Client: My target is a RelE/ParE family toxin from a type II toxin-antitoxin system of Oscillospiraceae: MKYNVVFEQLAENDLTDIFEYICNKLHEPETAVRIYRSLKKDILSLETMPFRFALLEEKPYKSMGVRCIAIENYTAFYIPDNNTKTVHILRVLYNRRDWQAIL
The starting binder is a nanobody: EVQLVESGGGLVQPGGSLRLSCTASGMIFNILIMGWYRQAPGNQRELAATIRKYRPPKYADSVKGRFTISRDKNTVYLQMNSLKPEDTAVYYCHLFVRAPSIPAEQYWGQGTQVTVSS

A model of the two together, with the target as the first chain:
């Protein structure tokens, strides 16, 4: 079963912010492109078996159905919806610190 | 295919000004960031300035207050004022885009020489 993976605007902004940060710190857009592509590729893997990762333990995120996938130094937060066959990518954050204040 | 056409480089005296432009043509779906990088002989390439929608432009500390990046549709500009010999470099236009079938692509201009000397 294949789900439609949809990046919400905040997640798209997060990914672009990551690219921009790497360019500004390292002056290496080739590295920034590689990391951006790797993040999207791994997040797009959620088109299959999107329930394979555990729900977040904290409320209200558990009841909302929020799950996360760890990708190197980043964490993507998402909600799979079986009724619409859609995976909503909510945020992509460096390190999991402060996600409760941001999410 | 996407092509970048750069112009506006040249020789200028210290304190002078130049305006670089870079026009992107071809099938371009979503330009996320446009920017200018520069490379002097014997040095690593460095980011001079970037521009993206809904964010203030970003500049390297070495050019803040002297360079201004701006965008009109698929054309990015770099207004370079109060030029110094240290600004001598090849300047490269850079695009970061999202394409429908590939998560991201980048494109580089061929480079335009900027020379600041007495």
């Amino acid at each position: 079963m294949k789900y439609n993976v949809v990046f919400e605007q905040l997640a798209e902004n997060d990914l672009t912010d990551i690219f921009e940060y790497i360019c500004n710190k390292l002056h290496e857009p080739e590295t920034a492109v590689r990391i951006y592509r790797s993040l999207k590729k791994d997040i797009l893997s959620l088109e299959t078996m999107p329930f394979r990762f555990a729900l977040l333990e904290e409320k209200p995120y558990k009841s909302m159905g929020v799950r996360c996938i760890a990708i190197e130094n980043y964490t993507a937060f998402y909600i799979p919806d079986n009724n619409t066959k859609t995976v909503h990518i909510l945020r992509v954050l460096y390190n999991r610190r402060d996600w409760q204040a941001i999410l | 295919e996407v092509q970048l056409v750069e112009s506006g480089g040249g020789l200028v005296q210290p304190g002078g000004s130049l305006r670089l432009s870079c026009t992107a043509s071809g099938m371009i779906f979503n330009i996320l960031i446009m920017g200018w990088y520069r490379q002097a002989p014997g040095n690593q390439r460095e980011l001079a300035a970037t521009i993206r929608k809904y964010r203030p432009p970003k500049y390297a500390d070495s050019v803040k207050g002297r360079f201004t990046i701006s965008r009109d549709k698929n054309t990015v500009y770099l207004q370079m004022n109060s030029l110094k010999p240290e600004d001598t470099a090849v300047y490269y236009c850079h695009l970061f885009v999202r394409a429908p079938s590939i998560p991201a692509e980048q494109y580089w201009g061929q480079g335009t020489q900027v020379t600041v000397s007495s």
Where do they meet?

Consultant: On a mostly helical face of the toxin. It offers acidic Glu12, Asp17 and Glu20, a hydrophobic patch of Phe19, Pro29, Val33 and Tyr36, and basic Arg37 and Lys40. Every structure and binding outcome here is a prediction, with nothing measured. Numbering is sequential along each chain, without an antibody scheme. Each variant is compared with the reference, the best design so far.

Client: What happens with alanine in place of His94, in the binder's CDR3?

Consultant: His94 rests against the target's Pro29. The variant is predicted to bind much more weakly and has no reliable pose. Losing the ring probably leaves a gap beside the proline.

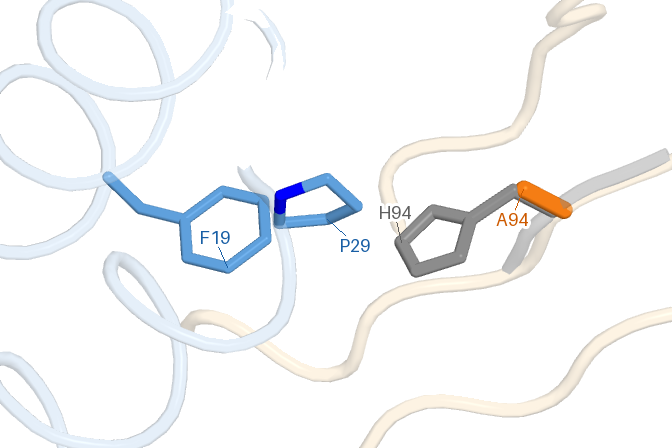
Alanine in place of His94, overlaid on the earlier pose near target Phe19 and Pro29, with the old side chain gray, the new one orange and target residues blue. Only one of the repeated predictions is pictured each time, with dashes for its possible hydrogen bonds; the description keeps to bonds found in a majority of the models.

Client: And glycine in place of Arg55, in CDR2?

Consultant: Arg55 forms a salt bridge with the target's Asp17. Predicted binding is far weaker, and the model finds no convincing placement. Glycine cannot supply that charge and may also loosen the loop.

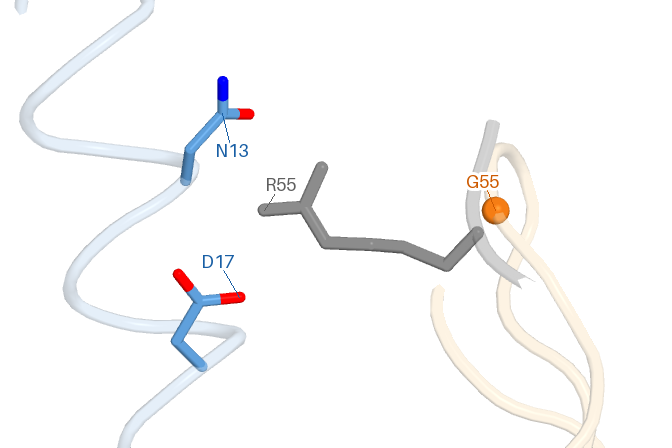
Glycine in place of Arg55, overlaid on the earlier pose near target Asn13 and Asp17.

Client: What about leucine in place of Ala104, in CDR3?

Consultant: Ala104 lies against the target's Tyr36, and its backbone hydrogen-bonds to the target's Arg37. This variant is also predicted to bind much more weakly, with its position uncertain. Where the backbone comes so close, there may be room for only a small side chain.

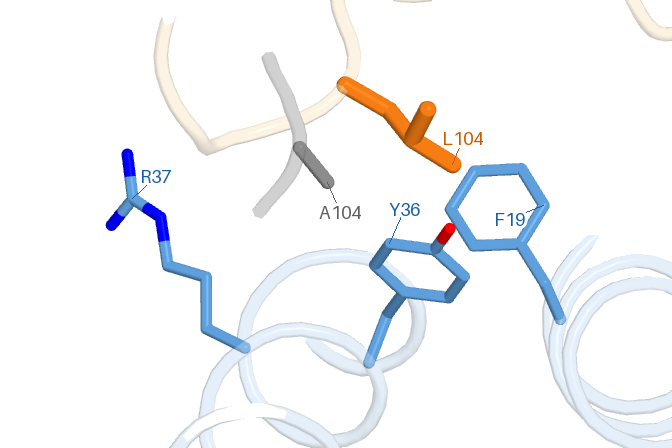
Leucine in place of Ala104, with target Phe19, Tyr36 and Arg37.

Client: Phenylalanine in place of Gln106?

Consultant: This CDR3 glutamine touches the target's Glu30 and Val33. The mutation brings a large drop in predicted binding. No trustworthy pose emerges, but a rigid aromatic ring may be too bulky here.

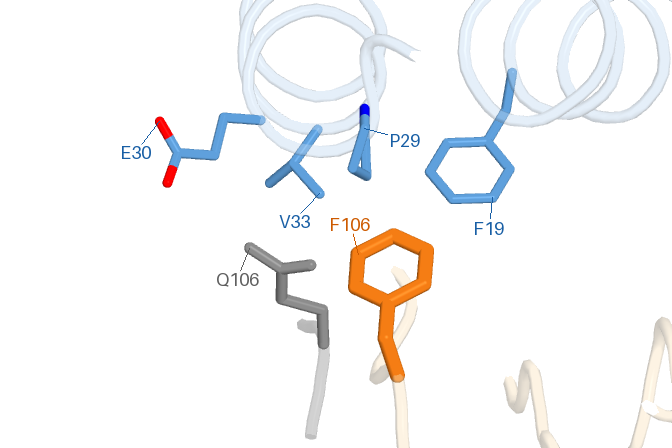
Phenylalanine in place of Gln106, with target Phe19, Pro29, Glu30 and Val33.

Client: How does threonine in place of Phe96 fare?

Consultant: Phe96, also in CDR3, nestles among the target's Phe19, Val33 and Tyr36. With threonine, the nanobody is predicted to bind far more weakly and cannot be placed with confidence. A short, polar side chain presumably leaves that hydrophobic patch poorly covered.

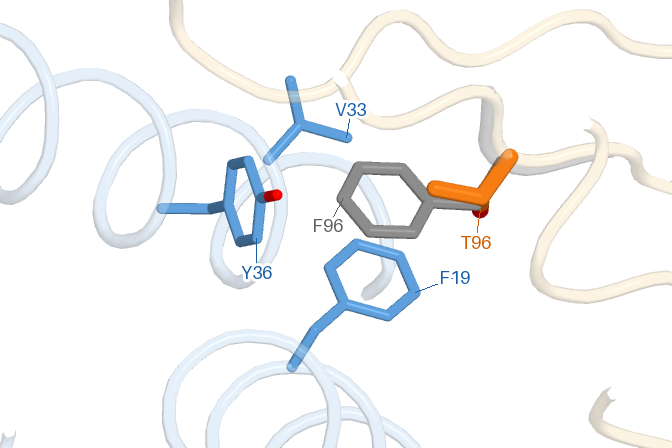
Threonine in place of Phe96, overlaid on the earlier pose near target Phe19, Val33 and Tyr36.

Client: And isoleucine in place of Arg52, in CDR2?

Consultant: Arg52 touches the target's Thr16 and makes salt bridges to its Asp17 and Glu20. Modelled binding is much weaker, again without a dependable pose. Isoleucine probably leaves both carboxylates short of a partner. The starting design remains the reference.

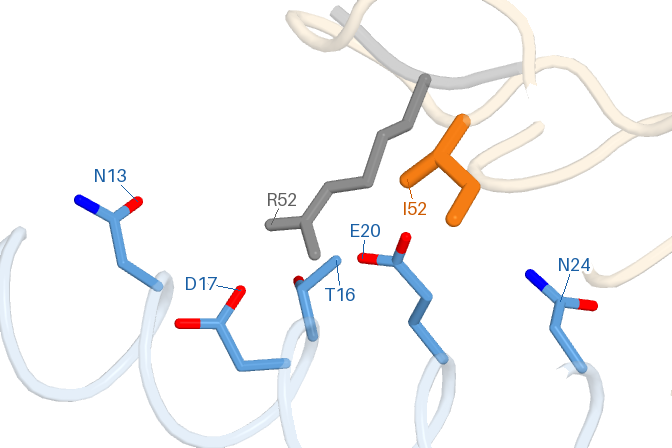
Isoleucine in place of Arg52, with target Thr16, Asp17 and Glu20.

Client: What about leucine in place of Gln106?

Consultant: From the same glutamine, beside the target's Glu30 and Val33, this variant is predicted to bind more tightly and becomes the reference. Leucine contacts the target's Pro29 and Val33, and likely suits these nonpolar neighbors without phenylalanine's bulk.

Other contacts shift too. Binder Leu32 reaches target Tyr36, and binder Arg52 hydrogen-bonds to the backbone of target Asn13. Binder Tyr37 trades its packing on target His27 and Pro29 for a hydrogen bond to Asn24, while binder Arg45 loses its salt bridge to target Glu30.

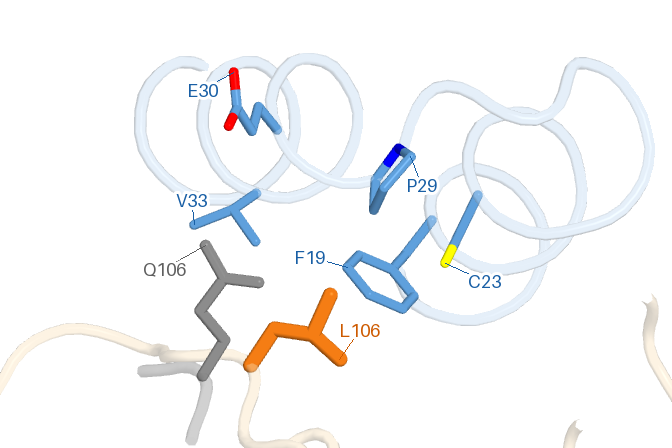
Leucine in place of Gln106, with target Pro29, Glu30 and Val33.

Client: Histidine in place of Tyr54, in CDR2?

Consultant: In the reference, Tyr54 leans on the target's Gln9 and Asn13. The variant is predicted to bind more weakly. Histidine holds no lasting contact with the target, perhaps because its smaller ring falls short.

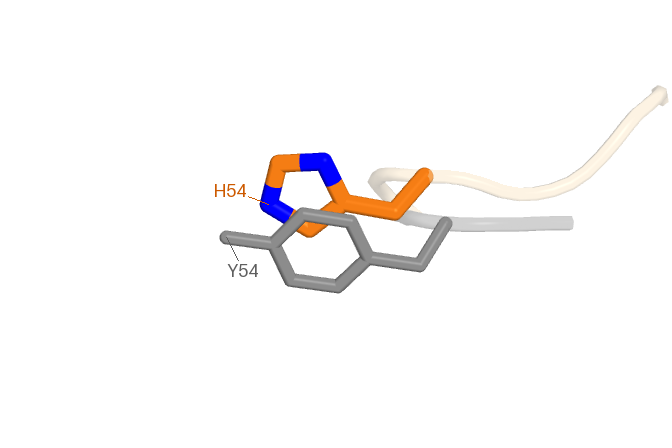
Histidine in place of Tyr54, with the earlier binder overlaid on the new pose.

Client: What does glycine in place of Ala99 do?

Consultant: Ala99 sits in CDR3 with no consistent target contact. The prediction is tighter binding, so the mutation is carried forward. Glycine makes no consistent contact either, so the contacts leave this unexplained, though extra backbone freedom could help the loop settle.

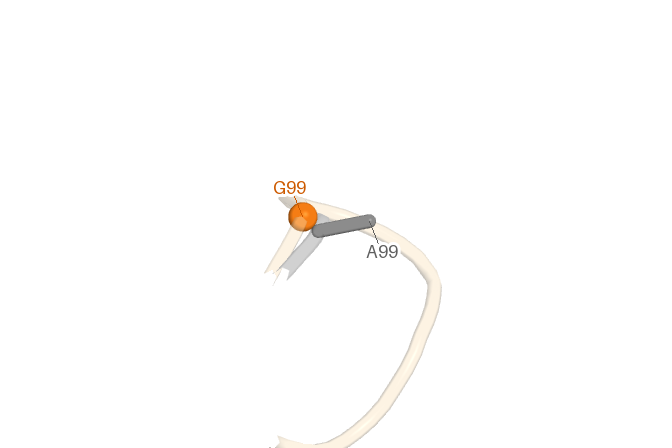
Glycine in place of the binder's Ala99.

Client: And serine in place of Pro56?

Consultant: This CDR2 proline has no persistent contact with the target. Predicted binding is about the same, and the reference stays. Serine also remains clear of the target, which may explain the tolerance.

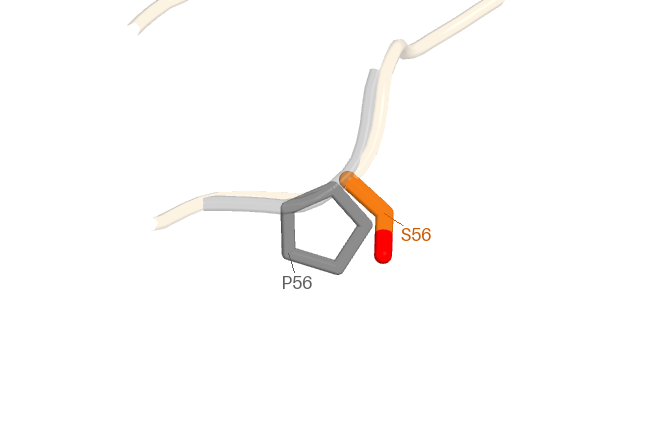
Serine in place of the binder's Pro56.

Client: How about glycine in place of Arg98, in CDR3?

Consultant: Arg98 has a salt bridge to the target's Glu12 and a hydrogen bond to its Tyr36, but lies near its like-charged Lys40. The variant is predicted to bind more tightly and takes over as the reference.

Gly98 only grazes Tyr36. However, the backbone of binder Gly99 now hydrogen-bonds to Tyr36 and Lys40, and binder Pro100 meets target Phe7, although binder Pro103 leaves target Arg37. Less repulsion and a more pliable loop seem to outweigh the lost salt bridge.

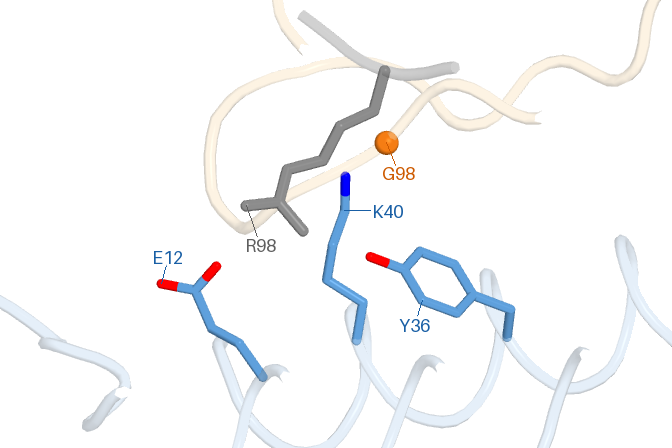
Glycine in place of Arg98, with target Glu12, Tyr36 and Lys40.

Client: What happens with glutamine in place of Arg52?

Consultant: Arg52 now touches the target's Thr16, bonds to the backbone of its Asn13 and pairs with its Asp17 and Glu20. The nanobody is predicted to bind much more weakly. Glutamine still hydrogen-bonds to both acids, but the salt bridges and the Asn13 bond go, and binder Tyr54 comes away from target Gln9 and Asn13. Taken with isoleucine, this suggests that the position needs arginine's charge and reach.

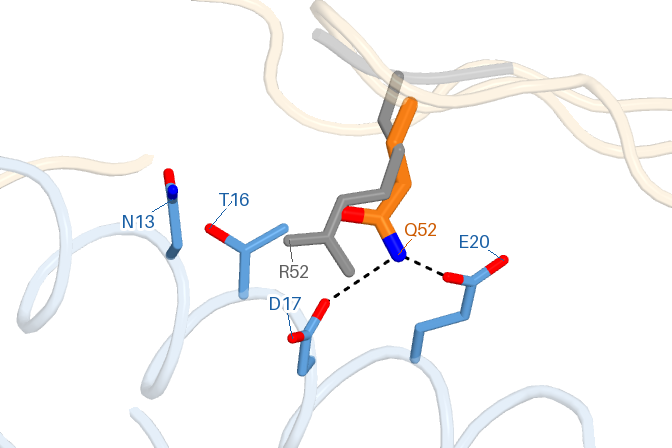
Glutamine in place of Arg52, with target Asn13, Thr16, Asp17 and Glu20.

Client: Suppose the binder has serine in place of Phe29, threonine in place of Ile102 and glycine in place of Glu105, all together?

Consultant: Phe29, in CDR1, has no regular target contact. In CDR3, the Ile102 backbone hydrogen-bonds to the target's Lys40, and Glu105 forms a salt bridge with the target's Arg37. The combination is predicted to bind more tightly, and all three mutations enter the reference.

Ser29 stays off the target, Thr102 keeps the backbone bond, and Gly105 just brushes Arg37. These contacts do not account for the gain, and no single mutation can be credited.

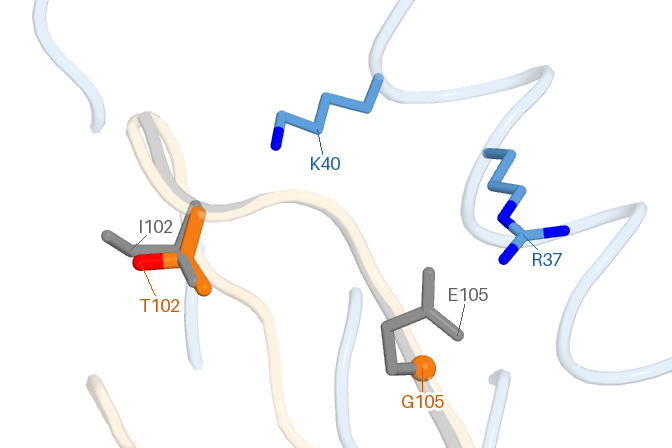
Threonine in place of Ile102 and glycine in place of Glu105, with target Arg37 and Lys40.

Client: Tryptophan in place of Phe96?

Consultant: At this point Phe96 contacts the target's Phe19 and Tyr36. Binding is predicted to weaken. Tryptophan keeps both and adds the target's Val33, but binder Leu32 loses Tyr36 and binder Leu106 loses target Pro29. The larger ring may push its neighbors away, so phenylalanine looks a better fit than either threonine or tryptophan.

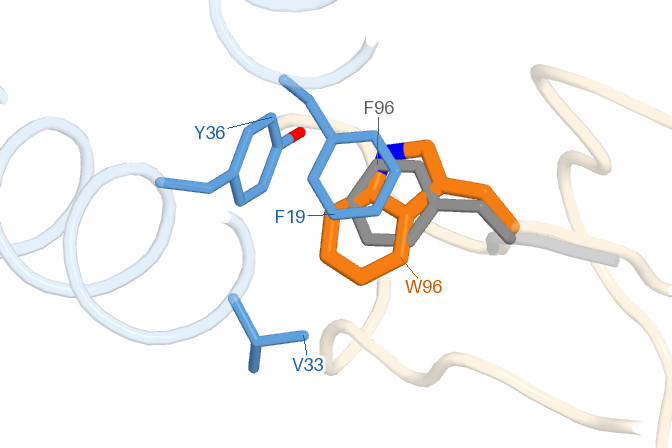
Tryptophan in place of Phe96, with target Phe19, Val33 and Tyr36.

Client: And glutamate in place of Thr50, in CDR2?

Consultant: Thr50 hydrogen-bonds to the target's Glu20. Predicted binding hardly changes, and the mutation is not kept. The glutamate lies against Glu20, like charges together. Binder Arg52 loses its bonds to target Glu20 and Asn13, and binder Tyr37 its bond to target Asn24, while binder Gln44 gains contact with target His27. Why those losses cost so little is unclear.

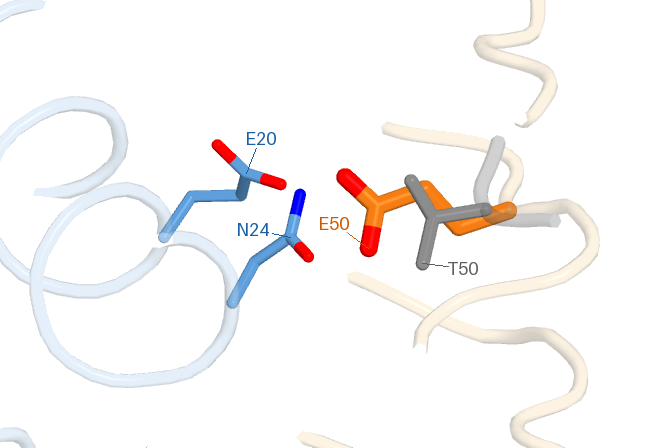
Glutamate in place of Thr50, with target Glu20 and Asn24.

Client: What about leucine in place of the binder's Ile33, in CDR1?

Consultant: Ile33 spans the target's Thr16, Phe19 and Glu20. The variant is predicted to bind about as tightly as the reference, which stands. Leucine retains only the Glu20 contact, so similar hydrophobic bulk may be enough.

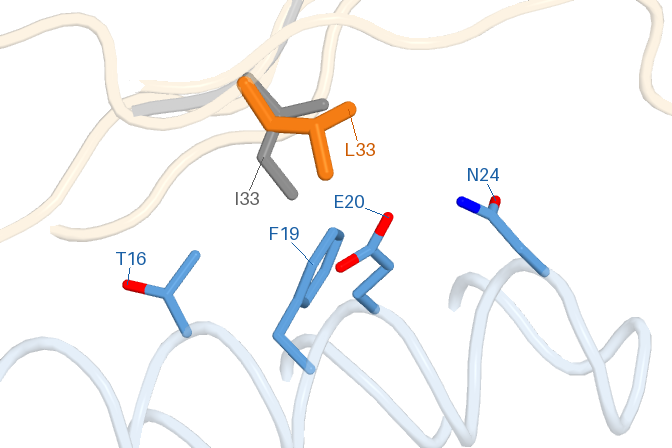
Leucine in place of Ile33, with target Thr16, Phe19 and Glu20.

Client: Threonine in place of Lys58, in CDR2?

Consultant: Lys58 lies along the target's Glu20 and makes a salt bridge with it. There is no clear change in predicted binding, so lysine stays. Threonine scarcely reaches Glu20, whose other partners, binder Arg52 and Thr50, may suffice.

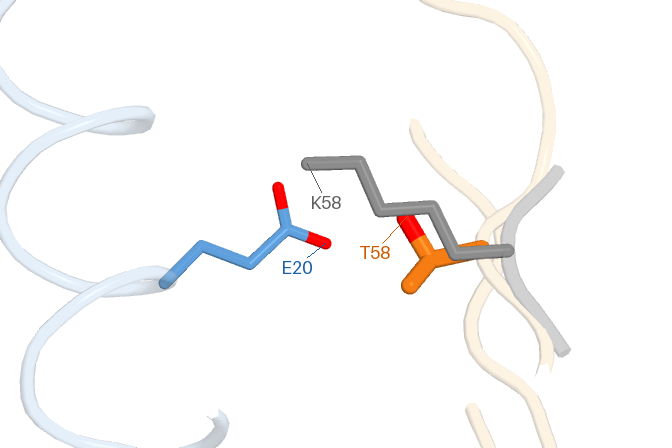
Threonine in place of Lys58, with target Glu20.

Client: And alanine in place of Gly99?

Consultant: The Gly99 backbone hydrogen-bonds to the target's Tyr36 and Lys40. With alanine restored, the nanobody is predicted to bind far more weakly. Ala99 only skims those residues, and binder Pro100, Leu47 and Thr50 lose their contacts with target Phe7, Asn24 and Glu20, respectively. The loop probably now takes a shape that even a methyl group disrupts, consistent with the earlier preference for glycine here.

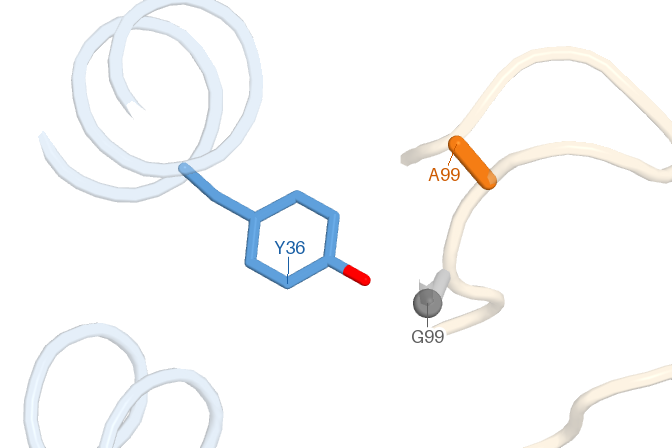
Alanine in place of Gly99 near target Tyr36, with the earlier binder overlaid on the new pose.

Client: Which design comes out best overall?

Consultant: The one carrying Ser29, Gly98, Gly99, Thr102, Gly105 and Leu106. It is predicted to bind far more tightly than the starting nanobody, with a confidently modelled interface. Its sequence is: EVQLVESGGGLVQPGGSLRLSCTASGMISNILIMGWYRQAPGNQRELAATIRKYRPPKYADSVKGRFTISRDKNTVYLQMNSLKPEDTAVYYCHLFVGGPSTPAGLYWGQGTQVTVSS

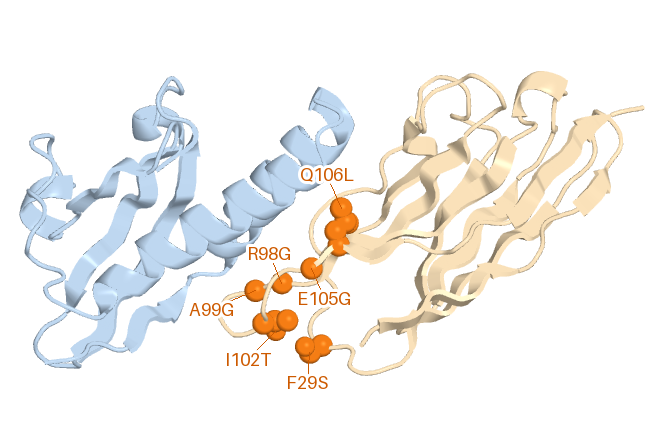
The whole final complex, with the target pale blue, the binder pale orange and side chains that differ from the start as orange spheres.

Client: So what does this target want from a binder?

Consultant: The predictions favor three features. The first is positive charge facing the target's Asp17 and Glu20, from binder Arg52 and Arg55, with Tyr54 alongside reaching the target's Gln9 and Asn13. The second is well-sized cover for the hydrophobic patch: binder Phe96 on target Phe19 and Tyr36, Leu106 on target Pro29 and Val33, and a small Ala104 against Tyr36. His94 also appears important, at least in the starting design. The third is a CDR3 with glycines at 98 and 99, whose backbone bonds to the target's Tyr36, Arg37 and Lys40.

The predictions disfavor removing either CDR2 arginine, shrinking binder residues 54, 94 or 96, and adding too much bulk at 96, 99, 104 or 106. They also count against arginine at 98, near the target's Lys40. Binder positions 33, 50, 56 and 58 tolerate the mutations tried, so even a salt bridge can be dispensable, depending on its surroundings.